Biochemist: Which surface of the target, a 2'-5' RNA ligase family protein from Clostridium, does this 70-residue minibinder cover?

Target: MLYYLVALFDKVSYAIIKPLQESISNEYKLYENLPMLHITLAVIEDPDMDKLNEVVKNTLKSYKKFEVHLNGLIKFGEPYRSVNLKVDEESGVIKKLSRELYENLSKEGFKLTSNPDTWQLHVSLANPYFAQRVWGEDEFESAYTKLQDYNFDRELLIDEIQFWRPINDESKMVVFSYPLH

Starting binder: MTPKEKHRALFEALSAEYLAKLKAIEEAGGEDEDDLIEELEDWFAEEFHKLGKQFLEDDPEAKDADFLSL

Structural biologist: Its two helices and C-terminal loop cover several strands and the neighbouring loops, a surface mixing aromatic and charged side chains. All the structures and binding effects here come from computation, not measurement. Mutated residues are the binder's, and the partners they touch are the target's.

Biochemist: The starting design is the current lead. Does arginine 8 to asparagine, in helix 1, retain, exceed or fall short of its binding?

Structural biologist: Arg8 lies against Pro79 and Arg81 and hydrogen-bonds to the backbones of Pro79 and Trp135. The design is predicted to fall short. Asparagine only grazes Glu78, Pro79 and Arg81, and is probably too short to make those bonds.

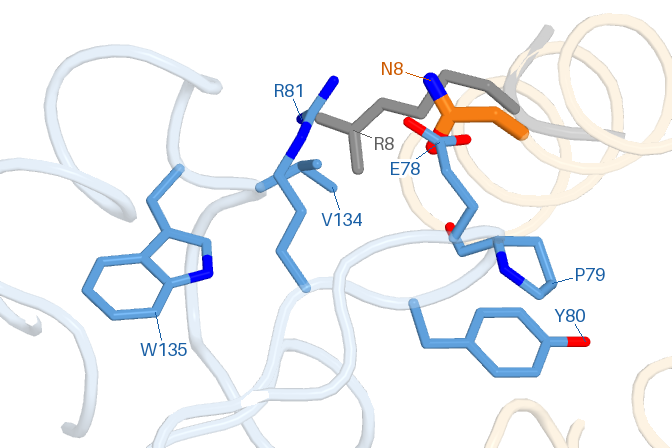
Arginine 8 to asparagine, with the old side chain gray, the new one orange, and target residues including Pro79, Arg81 and Trp135 blue. The close-ups each come from a single predicted structure, whose polar contacts are dashed; a bond that most other predictions lack is treated as absent in the text.

Biochemist: Is affinity gained or lost with aspartate 34 to threonine, phenylalanine 48 to isoleucine and leucine 68 to methionine?

Structural biologist: In helix 2, Asp34 brushes Lys172 and Phe48 rests on Tyr80 and Tyr129. In the loop, Leu68 meets Thr113 and Trp119, its backbone bonding to Tyr4. A large loss is predicted. Ile48 gives up Tyr80, and the Met68 side chain moves to Leu2. Poorer packing against aromatics may be responsible, but no mutation can be singled out.

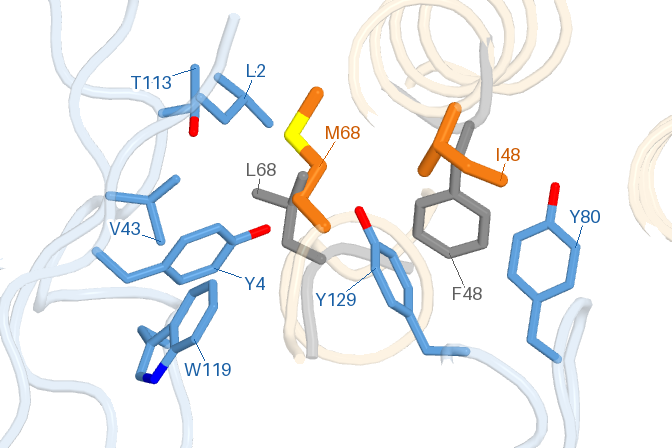
Leucine 68 to methionine and phenylalanine 48 to isoleucine, with target Leu2, Tyr80, Trp119 and Tyr129.

Biochemist: How does aspartate 64 to leucine stack up against the current lead?

Structural biologist: This loop aspartate hydrogen-bonds to Thr118 and the Asn115 backbone, and leans on Trp119. The design comes out far behind in the predictions. Leucine touches Ser114 and Trp119, but its side chain cannot hydrogen-bond, which likely costs the loop an anchor.

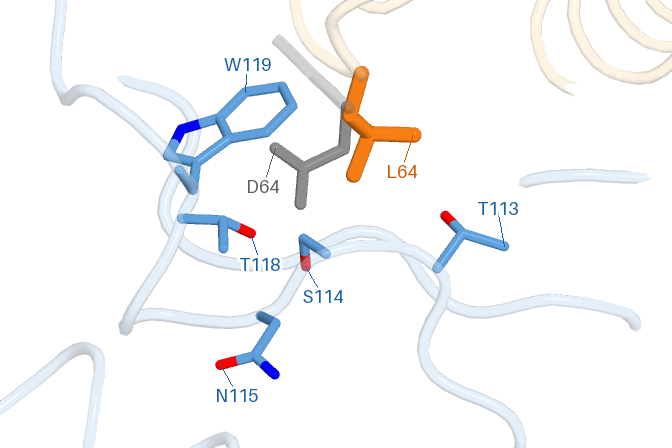
Aspartate 64 to leucine, with target Ser114, Asn115, Thr118 and Trp119.

Biochemist: If the binder carried histidine 7 to phenylalanine, would binding get stronger?

Structural biologist: His7, in helix 1, sits against Pro79. No, modelled binding stays about the same. Phenylalanine covers the same proline, so either ring seems to serve, and histidine stays.

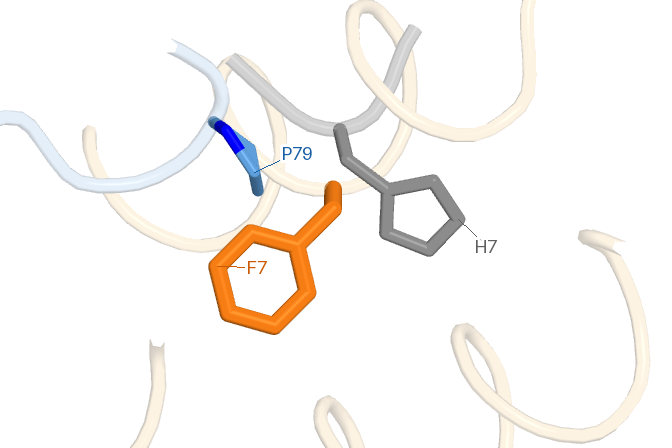
Histidine 7 to phenylalanine, with target Pro79.

Biochemist: Would a design with lysine 63 to arginine, leucine 68 to glutamine and leucine 70 to isoleucine be preferred?

Structural biologist: Lys63 skims Thr118, Leu68 meets Thr113 and Trp119, and the terminal Leu70 nestles among Tyr4, Tyr129, Phe130 and Pro166. No, the current lead is expected to bind better. Arg63 bonds to Gln120, Gln68 meets Trp119 and His122, and the backbone bond at position 70 switches from Asn127 to Thr40. Binder Ser69 also loses its bond to His122, so the combination may seat the tail less well.

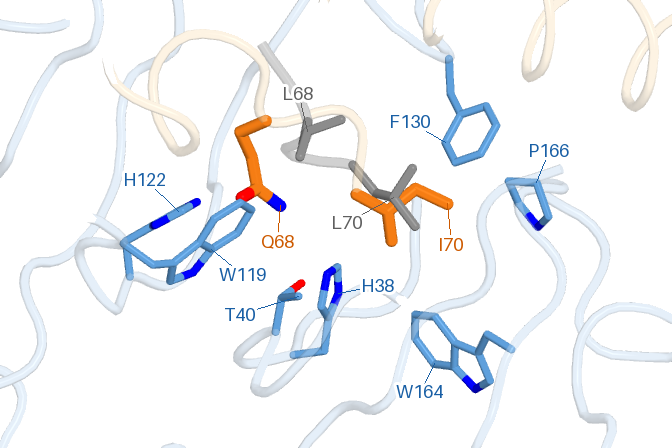
Leucine 70 to isoleucine and leucine 68 to glutamine, with target Thr40, Trp119, His122 and Phe130.

Biochemist: Take glutamate 46 to alanine, leucine 51 to glutamine and aspartate 66 to serine. Does that match, exceed or fall short of the current lead?

Structural biologist: In helix 2, Glu46 touches Met1 and bonds to its backbone, while Leu51 has no lasting partner. Asp66, in the loop, hardly reaches Phe76 and Tyr80. Predicted binding exceeds the lead's, so this becomes the current lead. Ser66 fits against Phe76 and Trp119 and bonds to the Gln120 backbone, whereas Ala46 and Gln51 make only glancing contact. A small, neutral residue plausibly suits that aromatic patch, though serine's effect is not isolated.

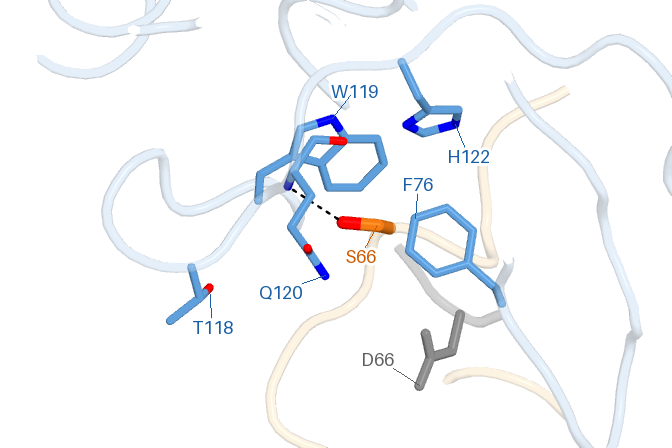
Aspartate 66 to serine, with target Phe76, Trp119 and Gln120 and the old binder laid onto the new pose.

Biochemist: Does glutamate 38 to tyrosine gain or lose affinity?

Structural biologist: Glu38, in helix 2, forms salt bridges with Arg165 and Lys172. The design loses computed affinity. Tyrosine lies on Ile167 but makes neither bridge, and binder Asp42 loses its own to Arg165. This basic patch appears to want an acid.

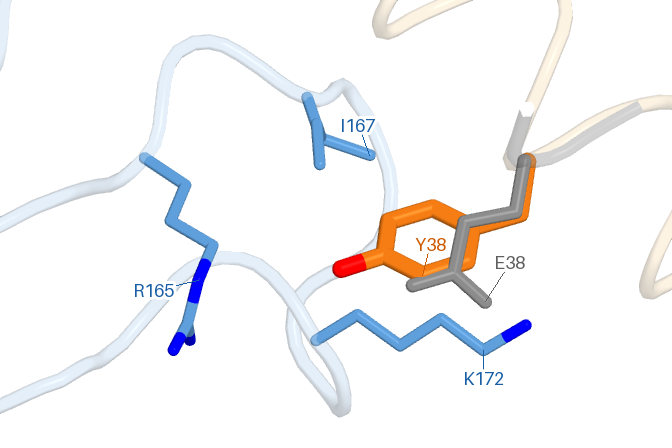
Glutamate 38 to tyrosine, with target Arg165, Ile167 and Lys172.

Biochemist: Where does a design with phenylalanine 11 to alanine, alanine 45 to leucine and phenylalanine 55 to isoleucine stand?

Structural biologist: Phe11, in helix 1, contacts Tyr80, Pro128 and Val134. In helix 2, Ala45 meets Met1 and Pro166, and Phe55 covers Pro79. It is predicted to be far behind. The binder adopts a different pose, with Ala11 grazing Arg154, Leu45 on target Ala15 and Ile55 without a steady partner. Removing two rings while enlarging a small interface residue may spoil the original fit.

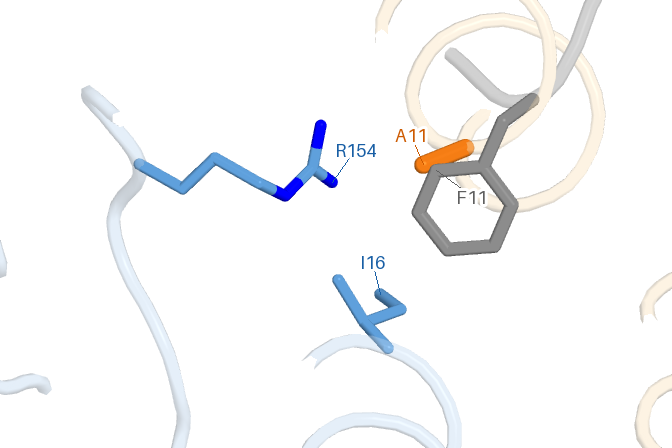
Phenylalanine 11 to alanine, with target Ile16 and Arg154 and the old binder laid onto the new pose.

Biochemist: Would phenylalanine 48 to tryptophan, lysine 63 to serine and alanine 65 to histidine strengthen binding?

Structural biologist: Phe48 rests on Tyr80 and Tyr129, Lys63 skims Thr118, and Ala65, in the loop, touches Trp119. No, predicted binding is about the same, so none is kept. Trp48 adds Pro128, His65 adds Phe76 and a bond to the Gln120 backbone, and Ser63 has no stable contact. Losses elsewhere, including binder Asp64's bond to Gln120, may offset the gains.

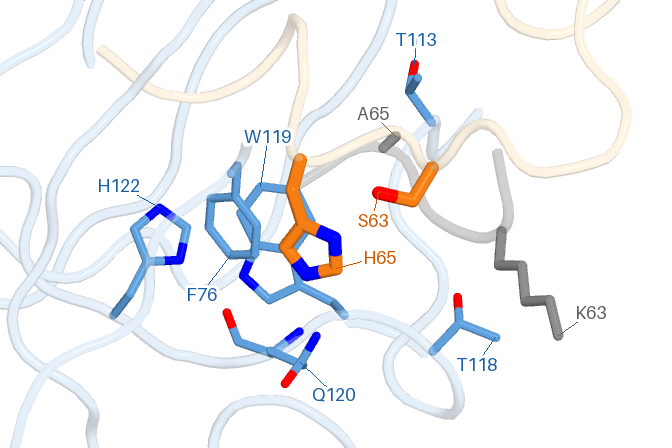
Alanine 65 to histidine and lysine 63 to serine, with target Phe76, Thr118, Trp119 and Gln120.

Biochemist: Would glutamate 41 to glutamine be preferred over the current lead?

Structural biologist: Glu41, in helix 2, lies against Ile167. Yes, the design is predicted to bind better and becomes the current lead. Glutamine keeps Ile167, adds Phe130 and hydrogen-bonds to the Asn168 backbone. Its amide can donate a hydrogen bond, and shedding a charge may ease packing beside these hydrophobic residues.

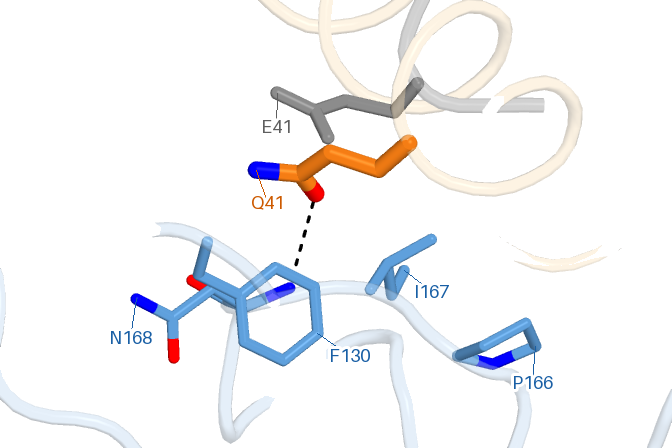
Glutamate 41 to glutamine, with target Phe130, Ile167 and Asn168.

Biochemist: Does phenylalanine 67 to valine retain, exceed or fall short of that binding?

Structural biologist: Phe67, in the loop, contacts both Phe76 and Tyr80. Modelled binding falls short. Valine keeps only Tyr80, presumably lacking the size to span both rings.

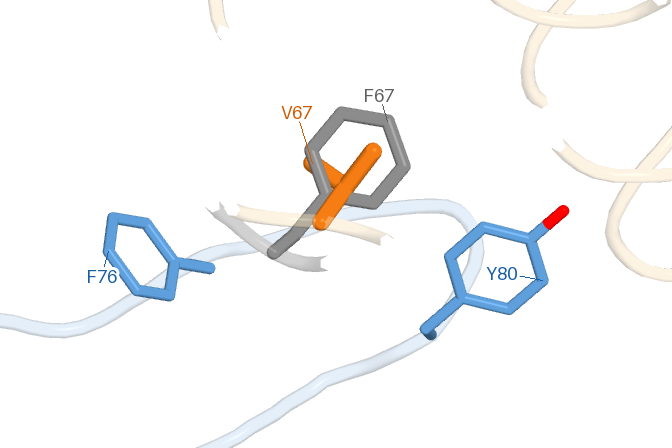
Phenylalanine 67 to valine, with target Phe76 and Tyr80.

Biochemist: Does affinity rise or fall with alanine 65 to glutamate?

Structural biologist: Ala65 touches Trp119. Predicted affinity is essentially unchanged, so alanine stays. Glutamate adds hydrogen bonds to Thr118 and the Asn115 backbone, but the cost of stripping water from a carboxylate may cancel them. Binder Lys53 also loses its salt bridge to target Glu45.

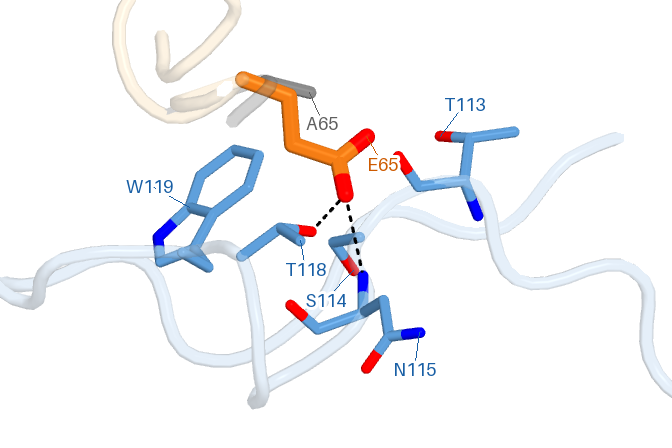
Alanine 65 to glutamate, with target Asn115, Thr118 and Trp119.

Biochemist: How do tyrosine 18 to valine, alanine 45 to leucine and phenylalanine 55 to leucine together compare with the current lead?

Structural biologist: Tyr18, in helix 1, brushes Phe130 and Ala131, Ala45 meets Pro166, and Phe55 covers Pro79 and Tyr80. The predictions put the design far behind. Its placement is too uncertain for contacts to explain why. Crowding at 45 or losing the ring at 55 could contribute, but that is conjecture.

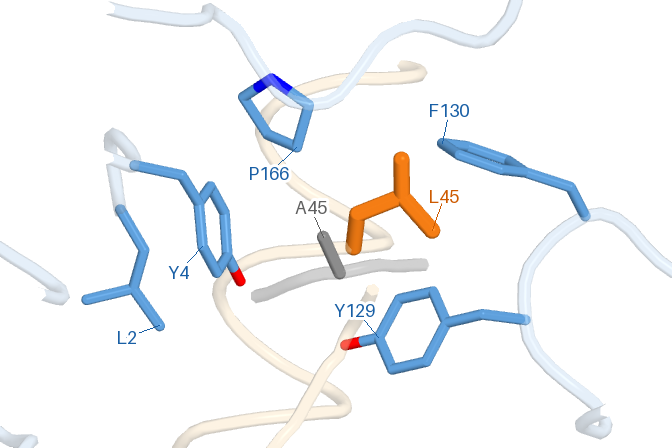
Alanine 45 to leucine, with target Tyr4, Tyr129 and Pro166.

Biochemist: If the current lead carried aspartate 64 to leucine, would it bind more strongly?

Structural biologist: In this background, Asp64 touches Thr118 and hydrogen-bonds to Gln120. No, binding is expected to weaken. Leucine rests only on Trp119, which again suggests that hydrophobic contact cannot replace polar bonding here.

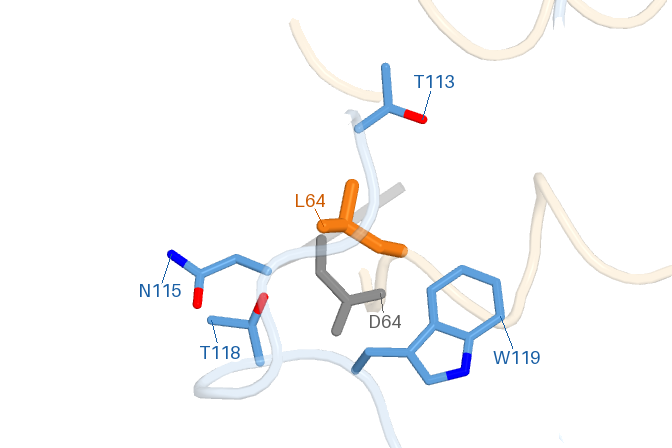
Aspartate 64 to leucine, with target Thr118 and Trp119 and the old binder laid onto the new pose.

Biochemist: Is alanine 45 to valine preferable for engaging the target?

Structural biologist: Ala45 meets just Pro166. No, neither design is predicted to bind better, and the current lead stands. Valine also reaches Tyr4 and Tyr129, so there seems to be room for it, though the added contacts bring no evident benefit.

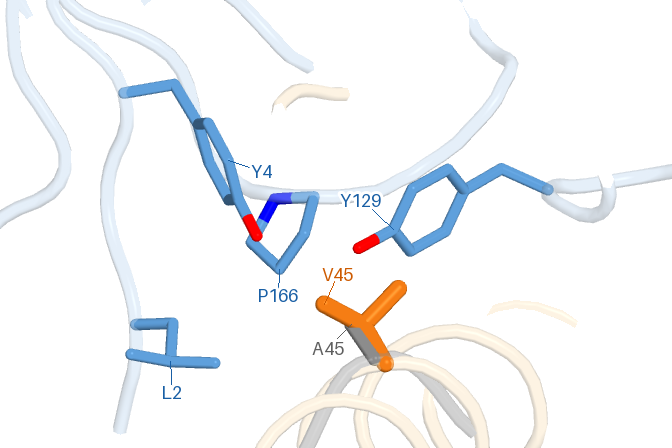
Alanine 45 to valine, with target Tyr4, Tyr129 and Pro166.

Biochemist: With aspartate 34 to leucine, phenylalanine 48 to leucine and phenylalanine 55 to tyrosine, does binding hold, improve or fall short?

Structural biologist: Asp34 brushes Lys172, Phe48 rests on Tyr80, Pro128 and Tyr129, and Phe55 covers Pro79 and Tyr80. Computed binding holds about level, and none is carried forward. Leu34 has no steady partner, Leu48 keeps both tyrosines, and Tyr55 keeps Pro79, which may preserve enough of the packing.

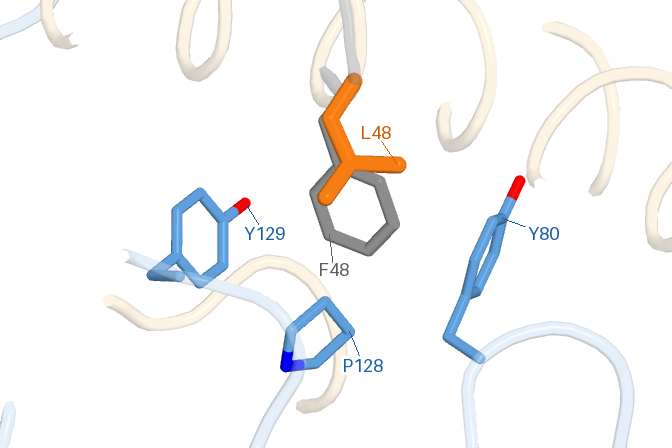
Phenylalanine 48 to leucine, with target Tyr80, Pro128 and Tyr129.

Biochemist: Does the binder gain or lose affinity with alanine 46 to glutamate, leucine 56 to isoleucine and leucine 70 to isoleucine?

Structural biologist: Ala46 grazes Leu2, Leu56 in helix 2 has no regular target contact, and Leu70 sits among Tyr4, Tyr129, Phe130, Trp164 and Pro166. It loses predicted affinity. Glu46 regains Met1, Ile56 stays uninvolved, and Ile70 misses Trp164. Either the restored acid or isoleucine's different branching could contribute.

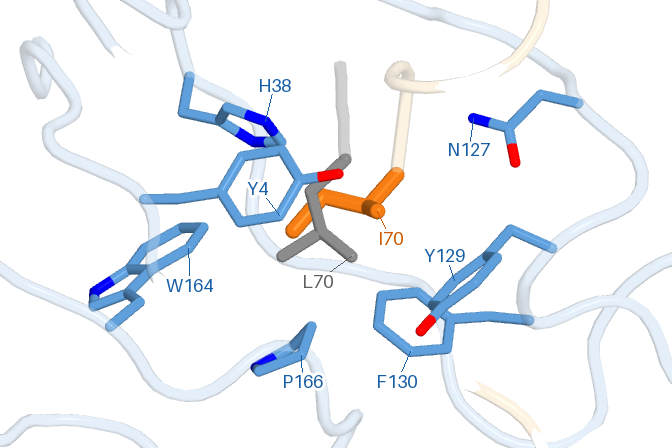
Leucine 70 to isoleucine, with target Tyr4, Tyr129, Phe130, Trp164 and Pro166.

Biochemist: How does a design with lysine 63 to tyrosine, phenylalanine 67 to tyrosine and leucine 70 to threonine stack up?

Structural biologist: Lys63 skims Thr118, Phe67 spans Phe76 and Tyr80, and Leu70 fills its largely aromatic pocket. The design is behind in modelled binding. Tyr63 still only skims Thr118, Tyr67 loses Tyr80, and Thr70 loses Phe130, Trp164 and Pro166. Small, polar threonine probably fills the pocket poorly, although Tyr67 may share the blame.

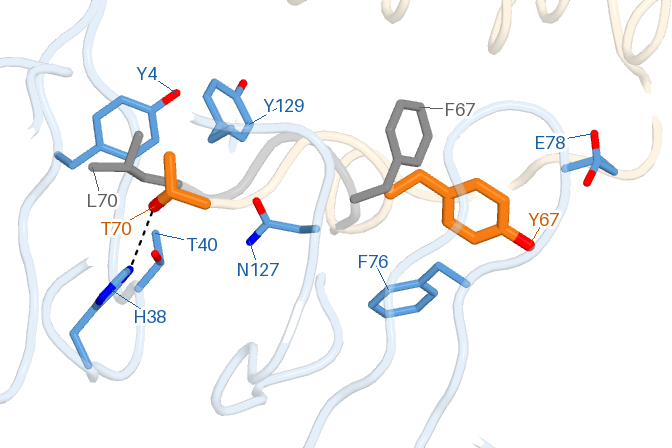
Leucine 70 to threonine and phenylalanine 67 to tyrosine, with target Tyr4, Phe76, Asn127 and Tyr129.

Biochemist: Which design is best overall?

Structural biologist: The one carrying glutamate 41 to glutamine, glutamate 46 to alanine, leucine 51 to glutamine and aspartate 66 to serine. It is predicted to bind far better than the start, with a confidently modelled interface.

Final binder: MTPKEKHRALFEALSAEYLAKLKAIEEAGGEDEDDLIEELQDWFAAEFHKQGKQFLEDDPEAKDASFLSL

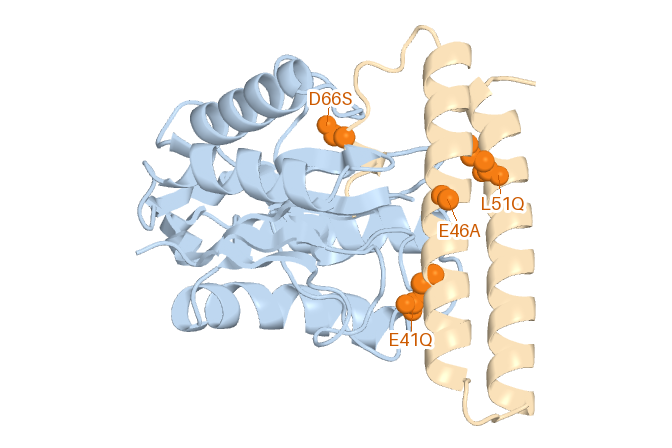
The whole final complex, with the target pale blue, the binder pale orange and side chains that differ from the start as orange spheres.

Biochemist: So what does this target want from a binder?

Structural biologist: The predictions favor hydrophobic side chains on its aromatic patches: leucine at binder position 70, phenylalanine at 67, and a residue at 48 that reaches both Tyr80 and Tyr129, as phenylalanine, tryptophan and leucine do. Rings at 11 and 55 and leucine at 68 look worth keeping, though, as with 48 and 70, the evidence comes from combined mutations.

Around that packing, they favor arginine at 8 and aspartate at 64 for hydrogen bonds, glutamate at 38 facing target Arg165 and Lys172, neutral glutamine at 41 and probably serine at 66. They argue against removing those polar anchors or shrinking the side chain at 67 or 70. Position 45 accepts alanine or valine, while leucine there is suspect. Extra contacts alone, as at 45 and 65, do not ensure better predicted binding.